User: The target is a nucleotidyltransferase domain-containing protein from Pseudomonadota.

Target sequence: MIDVTPSELSLVQTILHAGLPPAHVFVFGSRSKGTAKPASDLDLAVDAGAALNFDVMAHLAAAFEEAPLPYNIDIVDLNAISPEFRALIDAHKIALPGFE

Starting nanobody: EVQLVESGGGVVQPGGSLRLSCAASGFNFRRYLMYWYRQAAGIERELIASILKEELATYVKSVKGRFTISRDNSENTMYLQMNSLRAEDTGLYYCAKDPGLFGSVIVVIENSIDYWGQGTLVTVSS

Predicted complex (target, then binder):
Amino acid sequence: MIDVTPSELSLVQTILHAGLPPAHVFVFGSRSKGTAKPASDLDLAVDAGAALNFDVMAHLAAAFEEAPLPYNIDIVDLNAISPEFRALIDAHKIALPGFE
Amino acid sequence: EVQLVESGGGVVQPGGSLRLSCAASGFNFRRYLMYWYRQAAGIERELIASILKEELATYVKSVKGRFTISRDNSENTMYLQMNSLRAEDTGLYYCAKDPGLFGSVIVVIENSIDYWGQGTLVTVSS
């Protein structure tokens, strides 16, 4: 279970379903390791099979900016980072419910 | 205004150690992928280490095991601990910031740099 409230999870899922093409989404960082503080970022890694285009990223940024969440959302595109970074994220990532 | 200010460079003998610092201001430091680059005379700047968040660090082969990148997000400062220095480590060392595209959502695009520091000189000589 990832370290967010059910209402926070539902809002994140809604925004991602509306904004992403078909994709796997994972949580990494402190909220995947159980070390998060209330104001810690929610770090998401996205694998849509190809790098996300700018319009998709801009839409997500606007939606999360307006969302009533108590923390920032950071999104990393797994298809736009080095294999070394991807391997580091892959070692500790947890699937986001609804995006397995 | 984004500013990156490196410090800690100097002259050291082979086998010695130095610790570089990069003081960052003008942006939400903890959300950005940060880099150390170096430039020896007559060559292009080369990436040597990257760090995302406090724990996700990558290194090029020539420095892996000798250099450690770290950051203190509460102090807006990135560090490079350099051990077992060699003559080929001589050069200007720059901190660099990944552009990150949007306020509450950040997309990391590796090897795309929007801001550089001015550099700090490291000289390894006997």

Expert: Every structure and binding outcome here comes from prediction, with nothing measured in an experiment.

User: What does Ser104→Asn do in the binder's CDR3, numbering sequentially along each chain?

Expert: It scores about level with the starting design, which remains the incumbent. Ser104 only grazes the target around Ala61, Phe64, Glu65, Ile73 and Asp74. Asparagine is similarly peripheral, and its longer polar side chain finds no firm partner.

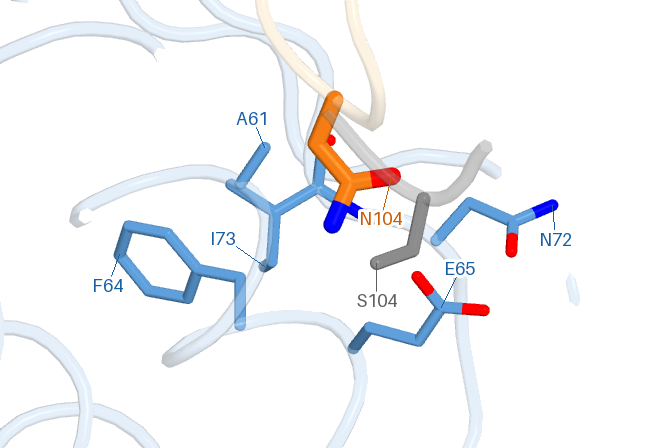
Ser104→Asn near target Ala61, Phe64, Glu65, Asn72 and Ile73, with the old side chain gray, the new one orange and target residues blue. In every panel, a dashed line is a polar contact in that particular model; a bond that most other predictions lack is treated as absent in the text.

User: What about Ser50→Gly/Lys53→Met/Thr58→Ala in CDR2?

Expert: Predicted affinity is lower. In the incumbent, Lys53 forms salt bridges with target Asp41, Asp43 and Asp74, while Ser50 and Thr58 rest against target Phe85. Methionine cannot complement that acidic cluster, and glycine and alanine offer less surface to the ring. Any of these losses could matter, but the variant has no reliable pose from which to read new contacts.

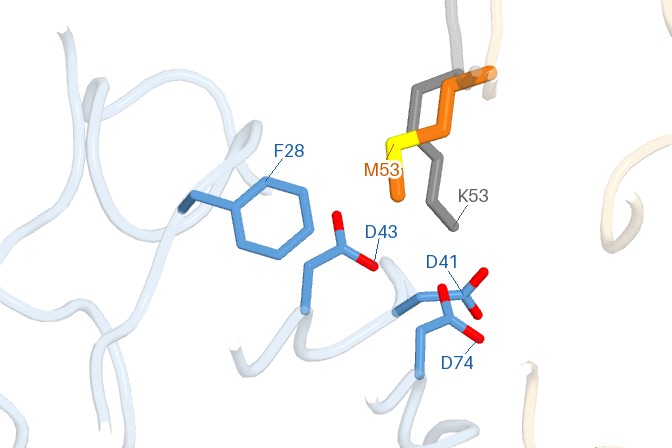
Lys53→Met with target Phe28, Asp41, Asp43 and Asp74.

User: How does Val105→Met/Ile106→Val fare in CDR3?

Expert: It scores above the incumbent and takes its place. Val105 contacts target Ile75, whereas methionine also reaches Leu60, Ala61, Phe64 and Ile73. Its long, flexible side chain seems to suit this hydrophobic patch between helix and strand. Binder position 106 keeps its backbone hydrogen bond to target Ile75. The contacts point toward methionine, though neither substitution is tested alone.

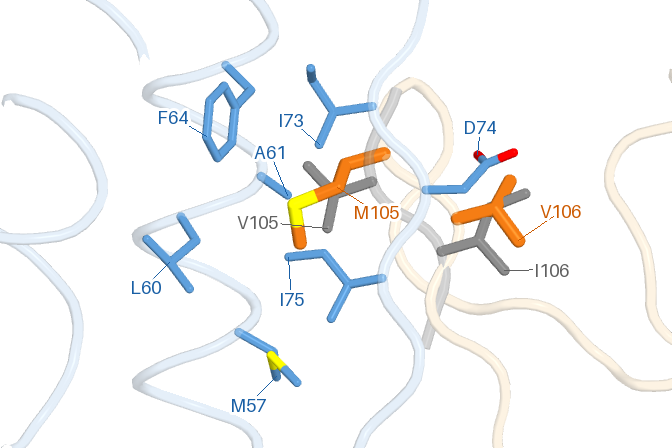
Val105→Met/Ile106→Val with target Leu60, Ala61, Phe64, Ile73 and Ile75.

User: With those carried forward, what does the neighbouring Val107→Leu do?

Expert: It lowers predicted affinity. Val107 lies against target Met57, but leucine merely brushes Val76 and Ile81. Binder Met105 also loses target Leu60 and Ile75, and the backbone bond from binder Val106 disappears. Leucine is hydrophobic too, so its size or branching probably disturbs how the loop sits.

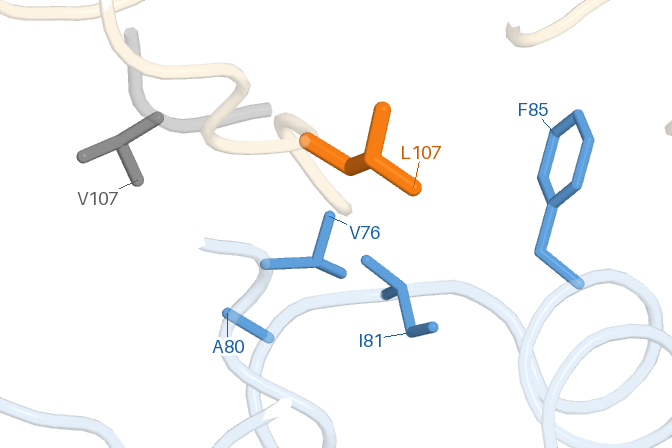
Val107→Leu near target Val76, Ala80, Ile81 and Phe85, with the old binder overlaid on the new pose.

User: And Val106→His?

Expert: This scores below the incumbent. Histidine settles against target Ala80, Ile81 and Ser82, giving up the backbone bond to Ile75. The binder shifts: its Arg30 gains a salt bridge to target Asp74, but its Phe102 leaves target Phe54 and Met57. Valine and isoleucine can both support the backbone bond, suggesting that beta branching helps keep this segment extended.

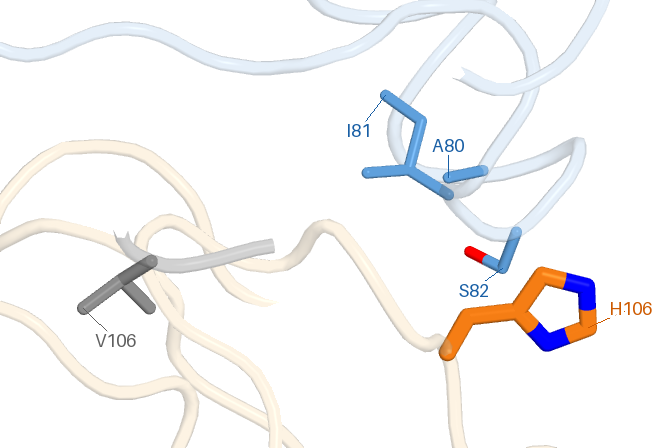
Val106→His beside target Ala80, Ile81 and Ser82, with the old binder overlaid on the new pose.

User: What happens with Met105→Val/Val106→Pro/Val107→Glu?

Expert: Predicted affinity falls. In a shifted pose, Val105 only skims target Ala80, and Glu107 trades the contact with target Met57 for a faint one with Asn53. Pro106 has no stable partner. Proline lacks the backbone NH used in strand pairing, and glutamate suits a hydrophobic surface poorly, but their effects cannot be separated from the loss of methionine.

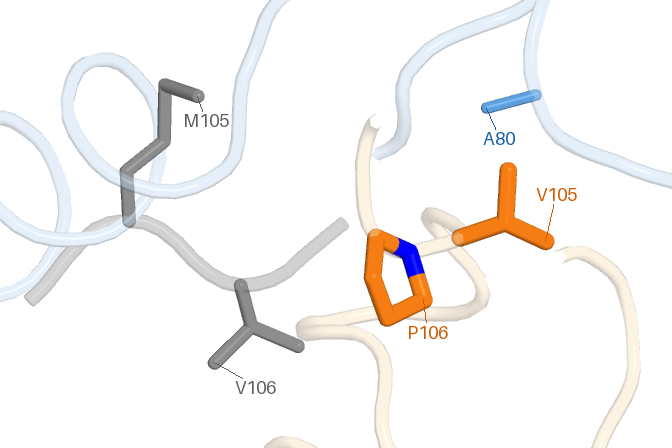
Met105→Val/Val106→Pro near target Ala80, with the old binder overlaid on the new pose.

User: How about Leu101→Val/Met105→Tyr, also in CDR3?

Expert: The pair scores far below the incumbent. Position 101 still meets target Phe54, but Tyr105 lies against target Phe54 and Met57, away from the patch methionine occupies. The pose moves, and binder Phe102 loses target Met57 and Ala61. A rigid, bulky ring may fit that patch badly, although Val101 could contribute.

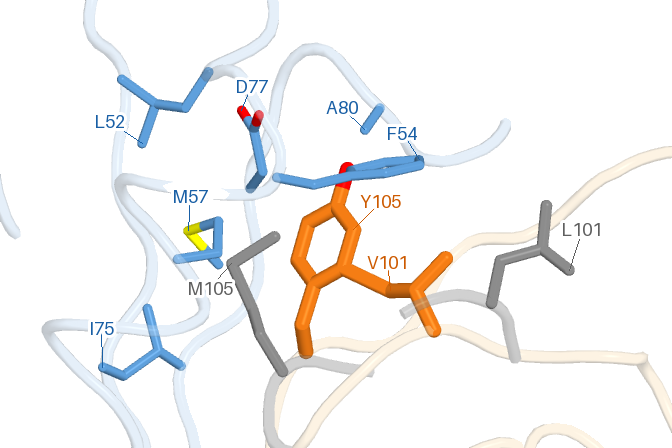
Leu101→Val/Met105→Tyr near target Phe54, Met57 and Ile75, with the old binder overlaid on the new pose.

User: What does Leu33→Gln/Ser50→Gly do across CDR1 and CDR2?

Expert: Predicted affinity is much lower. Both original residues touch target Phe85, and the variant cannot be placed with confidence. A polar amide at 33 and no side chain at 50 plausibly leave that aromatic ring poorly covered.

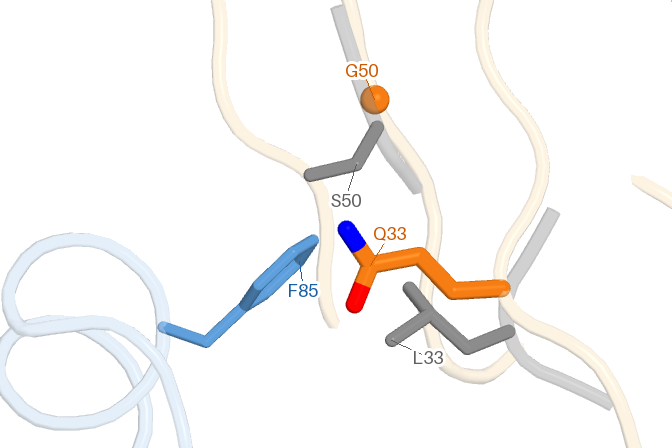
Leu33→Gln/Ser50→Gly with target Phe85.

User: And Arg31→Lys/Ser104→Ala/Glu110→Ala, in CDR1 and CDR3?

Expert: That trial scores far below the incumbent. Arg31 contacts target Asn72, hydrogen bonds to the Ile73 backbone and forms a salt bridge with Asp74. Glu110 lies against target Ile81 and Phe85 and hydrogen bonds to Ser82, while binder Ser104 is marginal. None of the replacements holds a steady contact, and the shifted binder loses its backbone bond to target Ile75. Keeping the positive charge at 31 is insufficient in this combination.

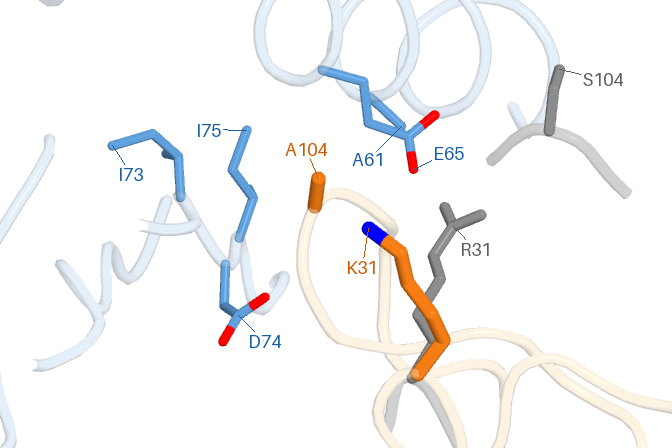
Arg31→Lys/Ser104→Ala near target Glu65, Ile73 and Asp74, with the old binder overlaid on the new pose.

User: What about Arg31→Tyr/Ser104→Val?

Expert: Predicted affinity drops sharply. Tyr31 meets target Ala61 and hydrogen bonds to Glu65, abandoning arginine's partners, while Val104 touches target Ala80. With the pose altered, binder Arg30 takes over target Asn72 and Asp74, but binder Met105 loses much of its patch. The new contacts apparently fail to compensate.

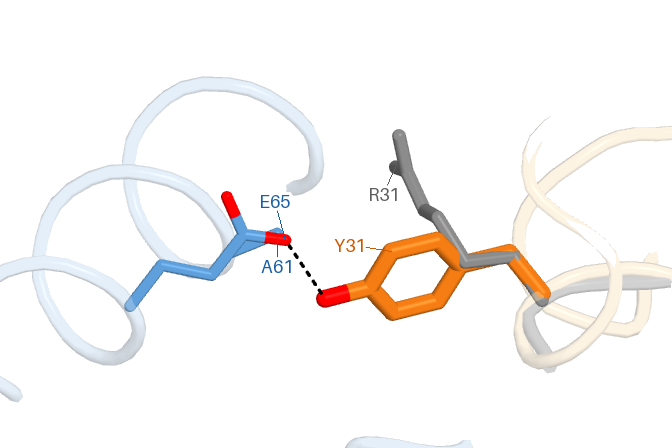
Arg31→Tyr beside target Ala61 and Glu65, with the old binder overlaid on the new pose.

User: How does Leu33→Asp do alone?

Expert: It scores far below the incumbent. Leucine rests against target Phe85, and with aspartate no dependable pose emerges. This substitution isolates position 33, and the likely cost is putting a short, charged side chain against a nonpolar ring.

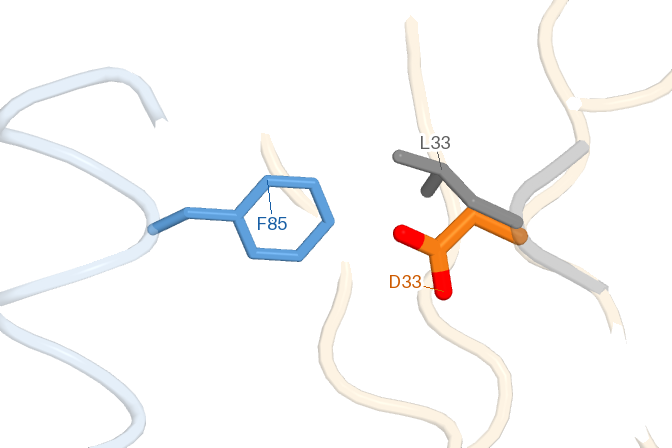
Leu33→Asp beside target Phe85, with the variant overlaid on the earlier pose.

User: What comes of Asn28→Asp/Tyr32→Ile/Leu56→Phe?

Expert: Predicted affinity is higher, making this the incumbent. In CDR2, Leu56 contacts target Phe28 and Leu88, and phenylalanine adds Ile89, plausibly filling that hydrophobic surface better. CDR1 positions 28 and 32 have no persistent target contact before or after, though indirect effects remain possible. Elsewhere, binder Val106 gains target Asp74, while binder Phe102 loses target Ala58 and Ala61. The improvement belongs to the substitutions as a set.

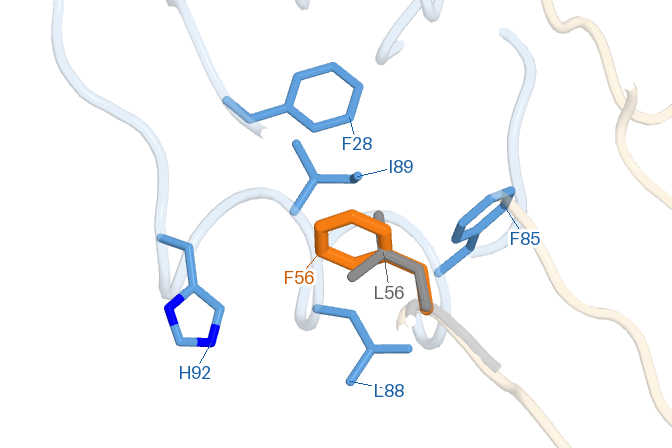
Leu56→Phe with target Phe28, Phe85, Leu88, Ile89 and His92.

User: On that background, what does Arg31→Ser/Ser104→Gln do?

Expert: It scores far below the incumbent. Ser31 hydrogen bonds to target Asp41 and Asp74, where arginine forms salt bridges. Gln104 loses serine's hydrogen bond to target Glu65, present in this incumbent, and only brushes Asn72 and Ile73. Neutral hydrogen bonds may be a poor replacement for charge pairing here, but the change at 104 could also be costly.

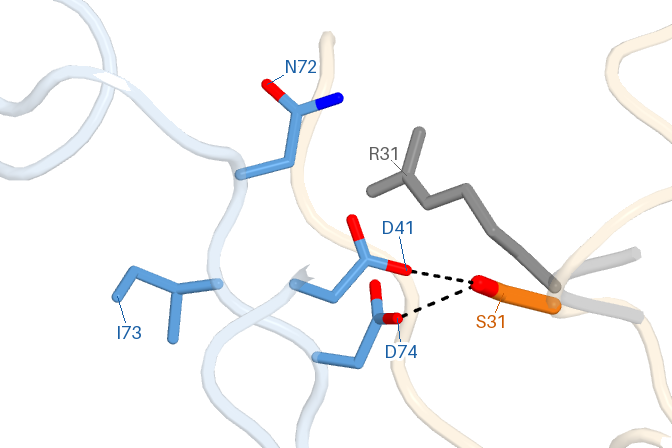
Arg31→Ser with target Asp41, Asn72, Ile73 and Asp74.

User: And Arg31→Leu/Phe102→Trp/Val107→Leu?

Expert: Predicted affinity is far lower. The substitutions remove the charge that pairs with target Asp41 and Asp74, enlarge the ring facing Phe54 and Met57, and replace the valine against Met57 and Ile75. Leucine at 107 is already unfavorable alone on an earlier background. With the variant's placement uncertain, the contacts cannot show which change matters most.

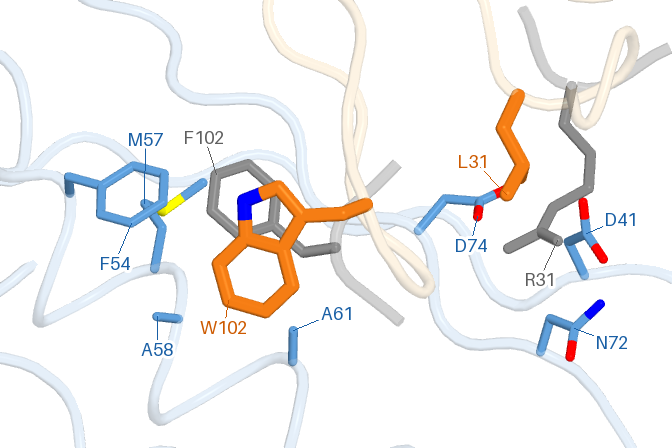
Arg31→Leu/Phe102→Trp with target Asp41, Phe54, Met57, Asn72 and Asp74.

User: How does Met105→Val/Ile109→Ser fare in CDR3?

Expert: It scores below the incumbent. Val105 touches target Ala61 and Phe64 but misses Leu60, Ile73 and Ile75. Ile109 lies against target Met57 and Ala80, whereas serine scarcely reaches Ala80. Binder Arg31 also loses its salt bridge to target Asp41. Both replacements are smaller, so reduced hydrophobic coverage is a reasonable explanation.

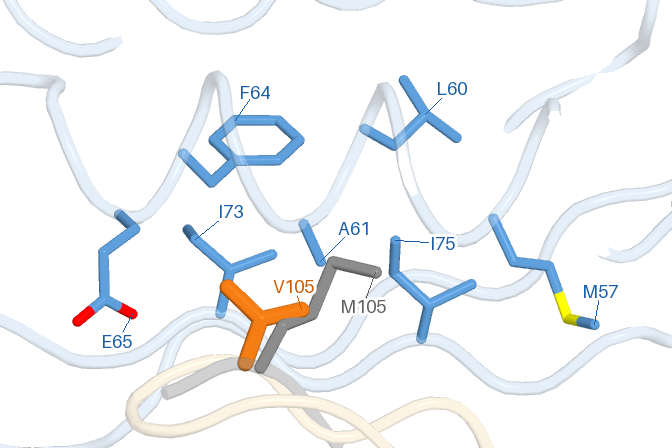
Met105→Val with target Leu60, Ala61, Phe64, Ile73 and Ile75.

User: What about Leu33→Tyr/Phe56→Leu/Val106→Asp?

Expert: Predicted affinity falls steeply. In the incumbent, Leu33 meets target Phe85, and Phe56 covers target Phe28, Leu88 and Ile89. Val106 pairs with the backbone of target Ile73 and Ile75 and touches Asp74. The variant has no trustworthy pose, so crowding by tyrosine, reduced coverage by leucine and repulsion between the aspartates are only possibilities.

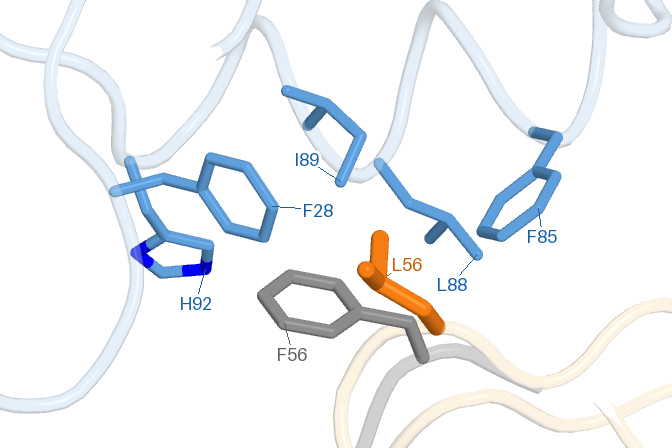
Phe56→Leu near target Phe28, Leu88 and Ile89, with the variant overlaid on the earlier pose.

User: What does Leu52→Tyr do in CDR2?

Expert: It scores above the incumbent and is carried forward. Leucine contacts target Phe85, and tyrosine keeps that contact while extending to Phe28 and Val76. Binder Val108 also gains target Phe85. As the only substitution, tyrosine earns the credit, probably because its broad ring spans neighbouring hydrophobic side chains.

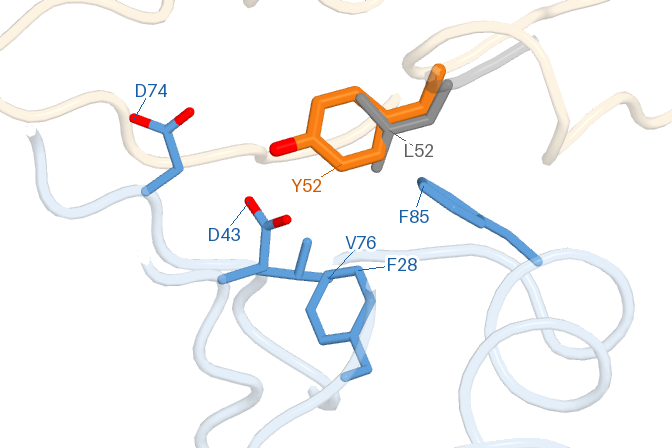
Leu52→Tyr with target Phe28, Asp43, Asp74, Val76 and Phe85.

User: Which design is best overall?

Expert: The one carrying Asn28→Asp/Tyr32→Ile/Leu52→Tyr/Leu56→Phe/Val105→Met/Ile106→Val. Its predicted affinity is far higher than the starting design's, and its interface is modelled with confidence.

Final sequence: EVQLVESGGGVVQPGGSLRLSCAASGFDFRRILMYWYRQAAGIERELIASIYKEEFATYVKSVKGRFTISRDNSENTMYLQMNSLRAEDTGLYYCAKDPGLFGSMVVVIENSIDYWGQGTLVTVSS

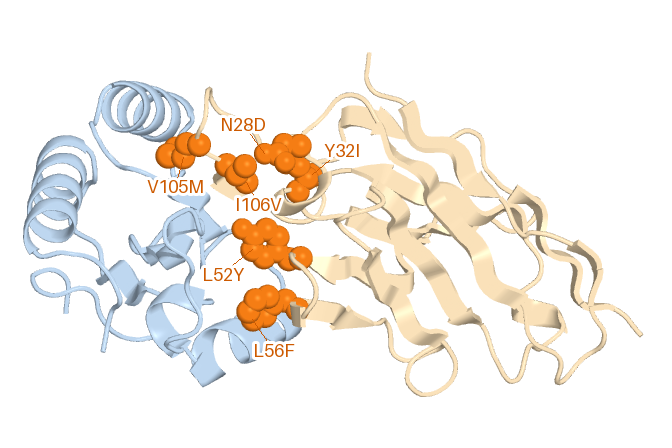
The final complex, with the target pale blue, the binder pale orange and side chains that differ from the start as orange spheres.

User: What does this target want from a binder?

Expert: The predictions favor hydrophobic cover around target Phe28, Phe85, Leu88 and Ile89, supplied by binder Leu33, Tyr52 and Phe56. Single substitutions support the choices at 33 and 52, while the evidence for 56 comes from a combination.

They also favor positive charge facing target Asp41, Asp43 and Asp74, from binder Arg30, Arg31 and Lys53. Every variant replacing Arg31 scores far lower, though each has other changes too. Further polar contacts join binder Glu55, Ser104 and Glu110 to target Lys33, Glu65 and Ser82, respectively.

In CDR3, the preferred arrangement pairs the backbone with the target strand from Ile73 to Asp77, through valines at binder positions 106 and 108. A long, flexible hydrophobic residue at 105 reaches the patch around target Leu60 and Phe64, while binder Phe102, Val107 and Ile109 gather around target Met57.

The predictions disfavor aspartate at 33, histidine at 106 and leucine at 107. Less directly, they argue against removing the positive charges, exchanging Met105 for valine or tyrosine, or putting proline or acidic residues at 106 and 107, where compact, beta-branched side chains appear to keep the binder aligned with the target's strand.